# An antibody against a winged helix-turn-helix regulator

An arginine stands at the end of a helix in the target, a winged helix-turn-helix transcriptional regulator from a Vulcanimicrobiota bacterium. Its long, positively charged side chain can form salt bridges, donate hydrogen bonds or lie against an aromatic ring.

Target sequence: MFGTAGLDSIFSALGDPTRRRMVERLARGPLRISDVAAGFAMSQPAISKHVKILERSGLVRREVVGREHRLRLSPVAMESASSWIERQRGYWTAAFDRLDAYLKPASAKGRRKKWAPTS

Starting antibody Fv: VH: QVQLVQSGAEVKKPGSSVKVSCKASGGSISDLAVSWVRQAPGQGLEWMGWIYPSSGITNYAQKFQGRVIITADESSNTAYMELNSLKSEDTAVYYCAKEVAVPDESDGDDGFAEVYIWGQGTMVTVSS VL: DIVLTQTPLSLPVSLGDQASISCRSSQSLLLLLFLNSLHWYLQKPGQSPKLLIYKVSNRLSGVPDRFSGSGSGTDFTLKISRVEAEDLGVYFCSQEGLNGPRTFGAGTKLELK

Modelled complex:
Amino acid sequence: MFGTAGLDSIFSALGDPTRRRMVERLARGPLRISDVAAGFAMSQPAISKHVKILERSGLVRREVVGREHRLRLSPVAMESASSWIERQRGYWTAAFDRLDAYLKPASAKGRRKKWAPTS
Amino acid sequence: QVQLVQSGAEVKKPGSSVKVSCKASGGSISDLAVSWVRQAPGQGLEWMGWIYPSSGITNYAQKFQGRVIITADESSNTAYMELNSLKSEDTAVYYCAKEVAVPDESDGDDGFAEVYIWGQGTMVTVSS
Amino acid sequence: DIVLTQTPLSLPVSLGDQASISCRSSQSLLLLLFLNSLHWYLQKPGQSPKLLIYKVSNRLSGVPDRFSGSGSGTDFTLKISRVEAEDLGVYFCSQEGLNGPRTFGAGTKLELK
Repeated sequence: MFGTAGLDSIFSALGDPTRRRMVERLARGPLRISDVAAGFAMSQPAISKHVKILERSGLVRREVVGREHRLRLSPVAMESASSWIERQRGYWTAAFDRLDAYLKPASAKGRRKKWAPTS
Repeated sequence: QVQLVQSGAEVKKPGSSVKVSCKASGGSISDLAVSWVRQAPGQGLEWMGWIYPSSGITNYAQKFQGRVIITADESSNTAYMELNSLKSEDTAVYYCAKEVAVPDESDGDDGFAEVYIWGQGTMVTVSS
Repeated sequence: DIVLTQTPLSLPVSLGDQASISCRSSQSLLLLLFLNSLHWYLQKPGQSPKLLIYKVSNRLSGVPDRFSGSGSGTDFTLKISRVEAEDLGVYFCSQEGLNGPRTFGAGTKLELK
């Protein structure tokens, strides 16, 4: 579902502080657009543009409850971004552990350091 | 700066109901969410639910679903929590917590975080 | 629900000591750390909880720099570099789950030896 193009879209959408705050609000549950946009000093067209970017990225879905239109956060889309970040942290942790072992003095031979995968 | 003042302590009999009020000053009750959290004597914090006062949308913890009603009145700048069918186990201090925006230095120049400011608490004692 | 386990439950200290409080989550909070997060509160006797640290490591305005938060994933730590009398009380970690209930740790009582 989320290939390379999908992940690019998700990170592009999250590259804006307003959209990140909107997503943080939606993490608590479905909300109307007015709730998601509360407190931002911006025009209705600007709000609508941000919402459309979030929807197109797959981070946010619109649902109808009765006559209300609510926005809902997509856990799958968020997991895709989160998983990618966690893999990159794993690479850096492993690289740091290899560097640390390389830099240790020879007189530390008696100490054993196991290679461990990152979580 | 937003401040929250809750209604006074109450003593209730089992089977009755309680309605606790939470009045905001220095800001609007309607901006962002209001949560209700309780703390039984000598115990930890337990989230009950929240409301977005501007829309009336609520979300209740499953444990309280069917017994709790959270409302807000924008004209009086006040949120309410009503807990029905009280039991002795409901003896606790009940807090309202109002979500406010604060600067979030981890985000860019315009970053804000949404955190809670708490009321003083309302002791509700349920005894026969 | 996400369970937050705090250790220790009681932490006796002398003034000037360094203190360290752990909060472990039953599920990774990586998504929540990206969006909504692990927070630290202090509750003094007879008072409501007060926010100290939001989103793992960000001190609320007015909180002294002797308080620091760290961690990611499942393991989080609050440190106090030099405990003062005003720091005594019960510390709670909390999290806000994705479409789930907010939960709190059981608390750590920081008290004098």

Binder residues are marked VH or VL and numbered sequentially along each chain. All structures and outcomes here come from a structural model, so they are plausible predictions that no experiment has checked. Each mutant is built on and compared with the current lead, initially the starting design.

## The CDR3 loops and their neighbours

What do VH E114D and VL N99M do together? The model cannot place the starting design reliably, so the original contacts of all its residues are unknown. Predicted binding is about the same, and neither mutation is kept. In the mutant, VH D114 forms a salt bridge with target R25, while VL M99 makes a backbone-to-backbone hydrogen bond with target A27 and rests against L73 and P75. These plausible contacts bring no clear gain.

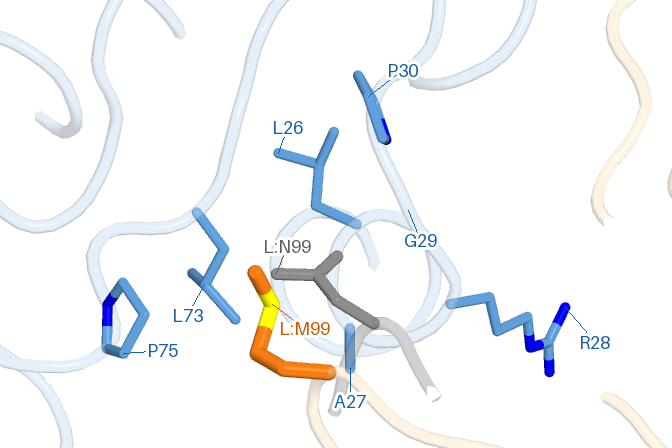
VL N99M near target A27, L73 and P75, with the old side chain gray, the new one orange and target residues blue. Each close-up shows one of several predicted models, with close polar atoms joined by dashes; only those that persist from model to model count as bonds in the text.

What if VH E114D comes with VH Y52K and D110P? Predicted affinity falls, and the mutant is dropped. Its placement is uncertain, so contacts cannot show whether the lost aromatic ring, the altered charge or the rigid proline is responsible.

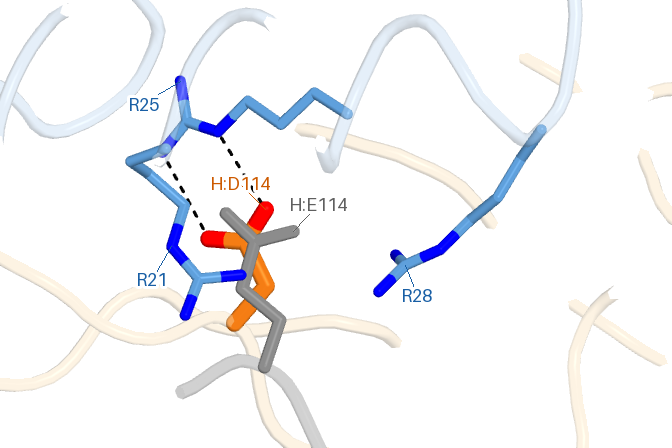
VH E114D with target R21, R25 and R28.

## CDR-H2, CDR-L1 and the loops between

How does the design respond to VH S54F and F112L, which add a ring to CDR-H2 and remove one from CDR-H3? By the model, it is less likely to bind than the current lead. No dependable arrangement emerges to explain why.

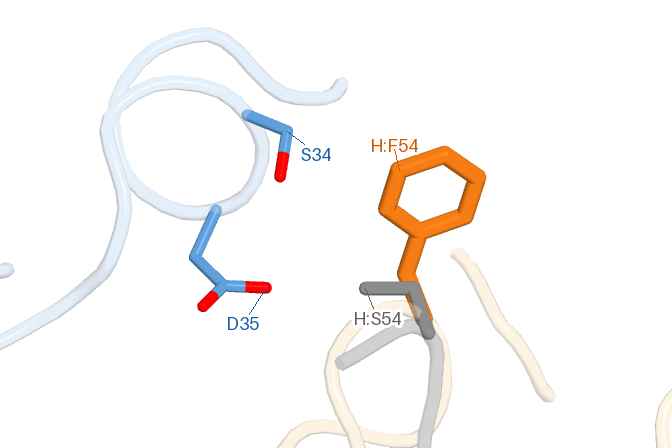
VH S54F beside target S34 and D35.

What follows from VH S55T with VL L35R and N99F? Predicted binding is weaker. An added positive charge might suit an arginine-rich target poorly, but with three mutations and no settled orientation, that is only a guess.

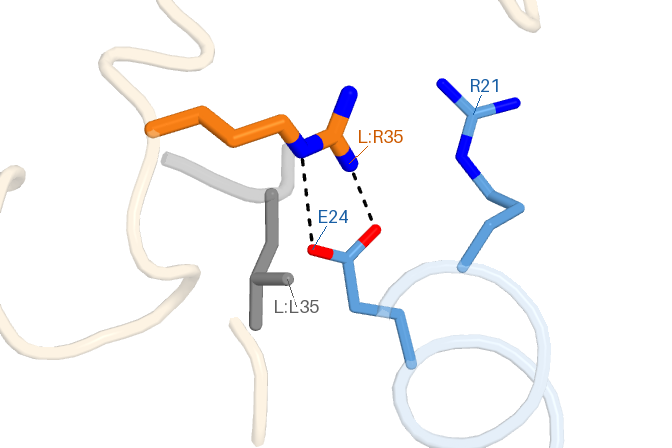
VL L35R near target R21 and E24, with the old binder laid onto the new pose.

And VH S55A and G108L with VL N36P? The modelled interface deteriorates. Removing glycine and introducing proline both restrict the shapes a loop can take, which may matter, although the complex is too uncertain to tell.

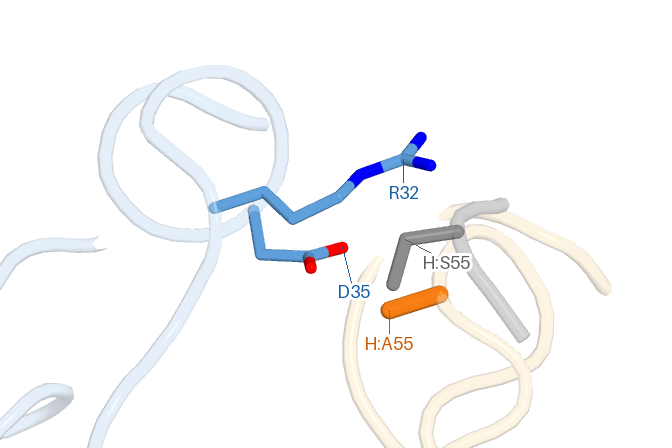
VH S55A beside target R32 and D35.

What comes of trimming side chains through VH Y52F and VL L30V and F34L? The mutant is less likely to bind, by the model. These conservative swaps still remove a hydroxyl and some hydrophobic surface, but no trustworthy contacts link either loss to the result.

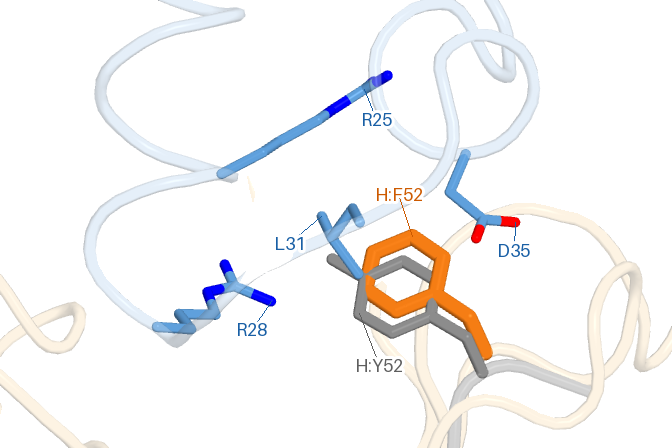
VH Y52F among target R25, R28, L31 and D35.

Suppose two hydrophobic side chains give way, through VH F112E and VL L31G? Predicted affinity falls. The binder's position remains unresolved, and adding an acid against a basic target is evidently not enough in this combination.

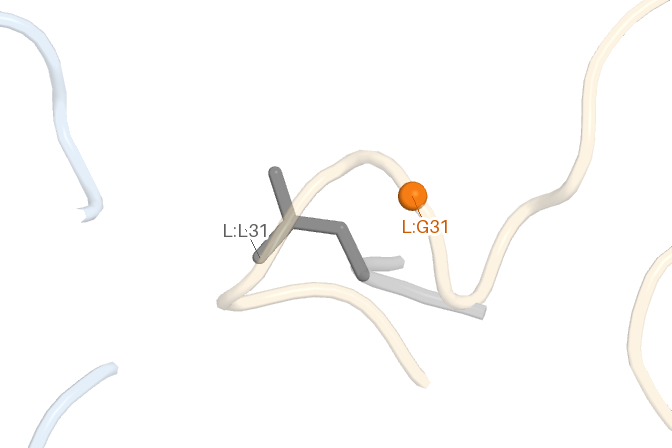
VL L31G, with the old binder laid onto the new pose and no target residue near enough to draw.

How do VH Y52R and VL L35M fare? This pair weakens predicted binding, with no reliable contacts to interpret. Lysine, phenylalanine and arginine have now each replaced VH Y52 in a poorer mutant. That suggests tyrosine is useful there, though it is never changed alone.

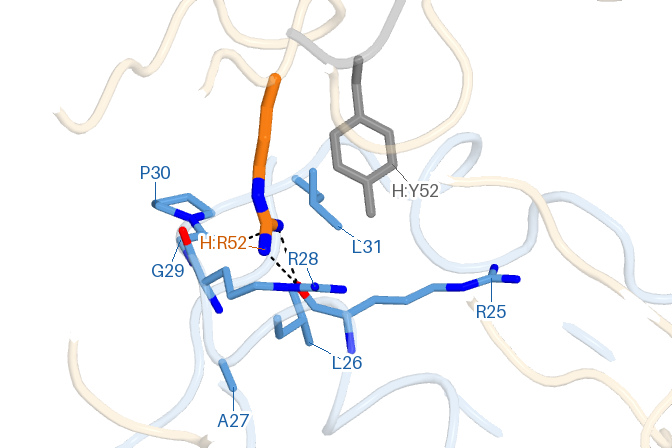
VH Y52R alongside target residues R25 to L31.

What about VL L35Y and L98V, which enlarge one leucine and shrink another? The modelled interface deteriorates, for reasons the uncertain structure does not reveal. The starting design is still the current lead.

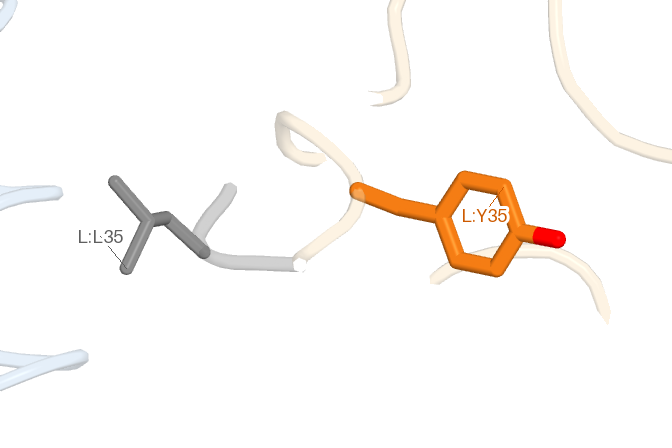
VL L35Y, with the old binder superimposed on the new pose and no target residue within drawing range.

## CDR-H3 and the light-chain loops

Where do VH F112Y and E114D with VL L30V leave the design? Predicted affinity hardly moves, so the current lead stays. Although VH D114 is present again, the model finds no convincing placement, so this aspartate does not guarantee one.

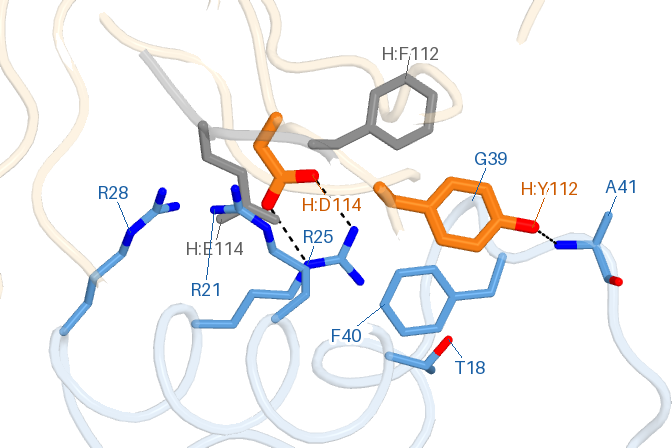
VH E114D and F112Y near target R21, R25, R28 and F40.

What happens when VH E114D is combined with VH D31G and VL L98F? Predicted binding is stronger, and this mutant becomes the current lead, carrying all three mutations forward. VH D114 forms a salt bridge with target R25, VL F98 nestles against target A27, L73 and P75, and VH G31 just grazes target D35 and A38.

The phenyl ring plausibly suits that nonpolar patch, while glycine may relieve repulsion by removing an acid near target D35. Earlier mutants with VH D114 bring no gain, so its companions probably matter, but their shares cannot be separated.

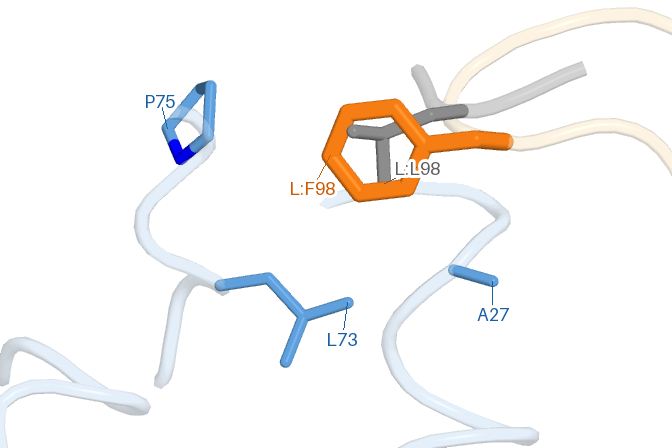
VL L98F against target A27, L73 and P75.

What is the effect of VH A101I and VL L33F? In the current lead, VH A101 only brushes target R25, and VL L33 has similarly faint contact with target E24. The modelled interface improves, and both mutations join the current lead.

VH I101 lies against target G39, whose lack of a side chain may leave room for the bulkier residue. VL F33 has no lasting target contact. Elsewhere, VH D110 settles against target P17 and R21, and VH D114 gains a salt bridge to R21 as VH D107 loses one. VL K55 also no longer holds its positive charge near that arginine. The benefit may therefore be partly indirect, through better charge pairing.

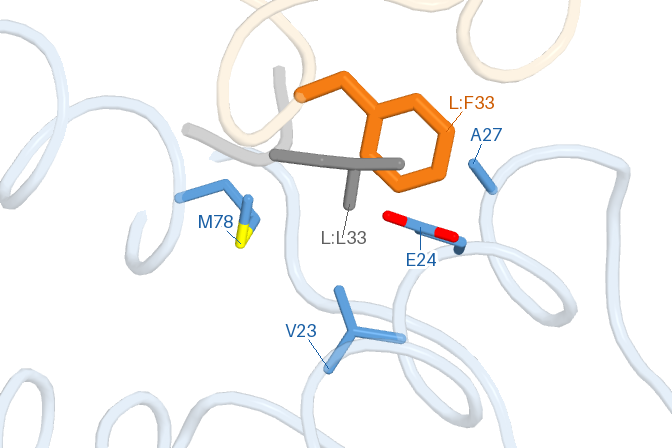
VL L33F with target V23, E24, A27 and M78.

How does CDR-H3 take VH I101P and F112I? Beforehand, VH I101 rests on target G39 and VH F112 skims target R21. Predicted affinity falls, and the current lead is unchanged.

VH P101 still meets target G39, while VH I112 contacts target R21 and F40 and hydrogen-bonds to R21 through its backbone. The binder shifts, however, bringing VH S54 against target R32 and VL F33 against target M78. VH W50 loses target L31, VH Y52 loses target D35, and the hydrogen bond from VH S55 to D35 breaks. These CDR-H2 losses probably outweigh the gains.

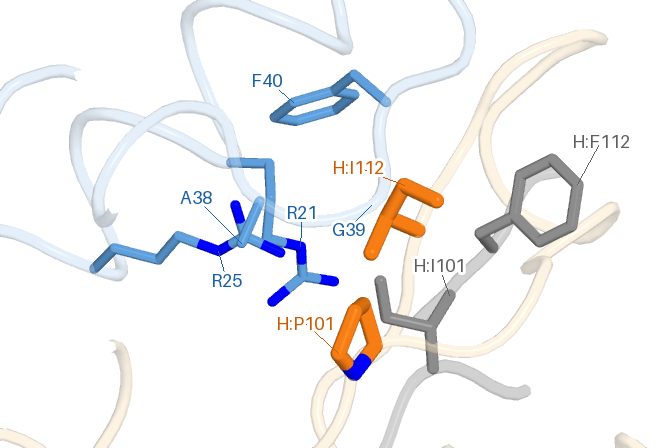
VH I101P and F112I near target R21, G39 and F40.

What do VL F98W and N99M do to CDR-L3? In the current lead, VL F98 covers target A27, L73 and P75, and VL N99 shares a backbone hydrogen bond with A27. By the model, the mutant is more likely to bind, and it becomes the current lead.

VL W98 keeps target A27 and exchanges L73 and P75 for M78. VL M99 holds no steady contact, unlike in the first mutant, while VL F33 now reaches target L14. The larger ring may seat the light chain better on this hydrophobic surface, although neither mutation is tested alone.

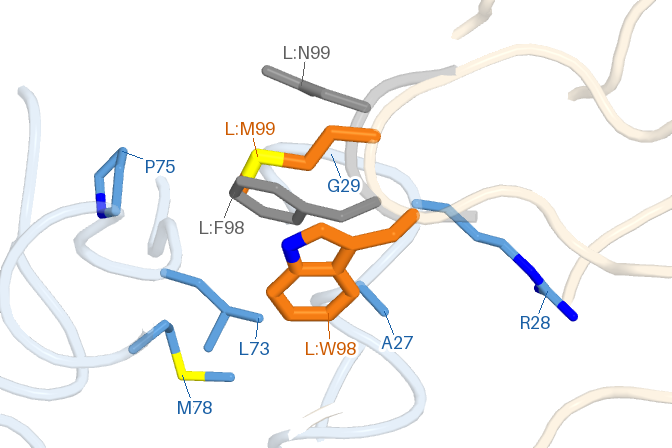
VL F98W and N99M with target A27, L73, P75 and M78.

## The whole interface

This mutant is the best design overall, carrying VH D31G, A101I and E114D with VL L33F, L98W and N99M. Its predicted binding is far stronger than that of the start, though the model is only moderately confident of the interface.

Final sequence: VH: QVQLVQSGAEVKKPGSSVKVSCKASGGSISGLAVSWVRQAPGQGLEWMGWIYPSSGITNYAQKFQGRVIITADESSNTAYMELNSLKSEDTAVYYCAKEVIVPDESDGDDGFADVYIWGQGTMVTVSS VL: DIVLTQTPLSLPVSLGDQASISCRSSQSLLLLFFLNSLHWYLQKPGQSPKLLIYKVSNRLSGVPDRFSGSGSGTDFTLKISRVEAEDLGVYFCSQEGWMGPRTFGAGTKLELK

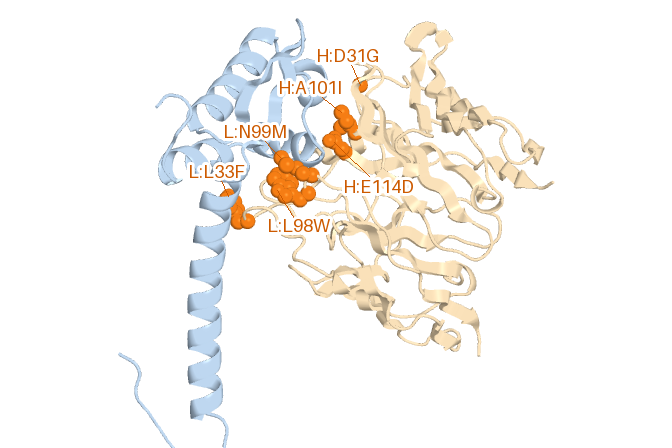
The final complex, with the target pale blue, the binder pale orange and side chains that differ from the start as orange spheres.

What does this target want from a binder? The predictions favor acids facing its arginines: VH E99 and VL E96 at target R28, the arginine at the helix end, VH D110 at target R21, and VH D114 at target R21 and R25. VL K55 supplies the opposite charge for target E24.

They also favor large nonpolar side chains on the light chain. VL L31, L32, F33 and F34 together cover target F11, L14, V23, M78, A81 and I85, while VL W98 meets target A27 and M78. On the heavy chain, VH I101 rests on target G39, VH W50 and I57 contact target L31, and the hydroxyl-bearing VH Y52 and S55 hydrogen-bond to target R28 and D35, respectively.

The predictions argue against replacing VH Y52, shrinking the CDR-L1 hydrophobic residues, introducing loop prolines, or gaining CDR-H3 contacts at the expense of CDR-H2. Each caution is an inference from mutations made in combination.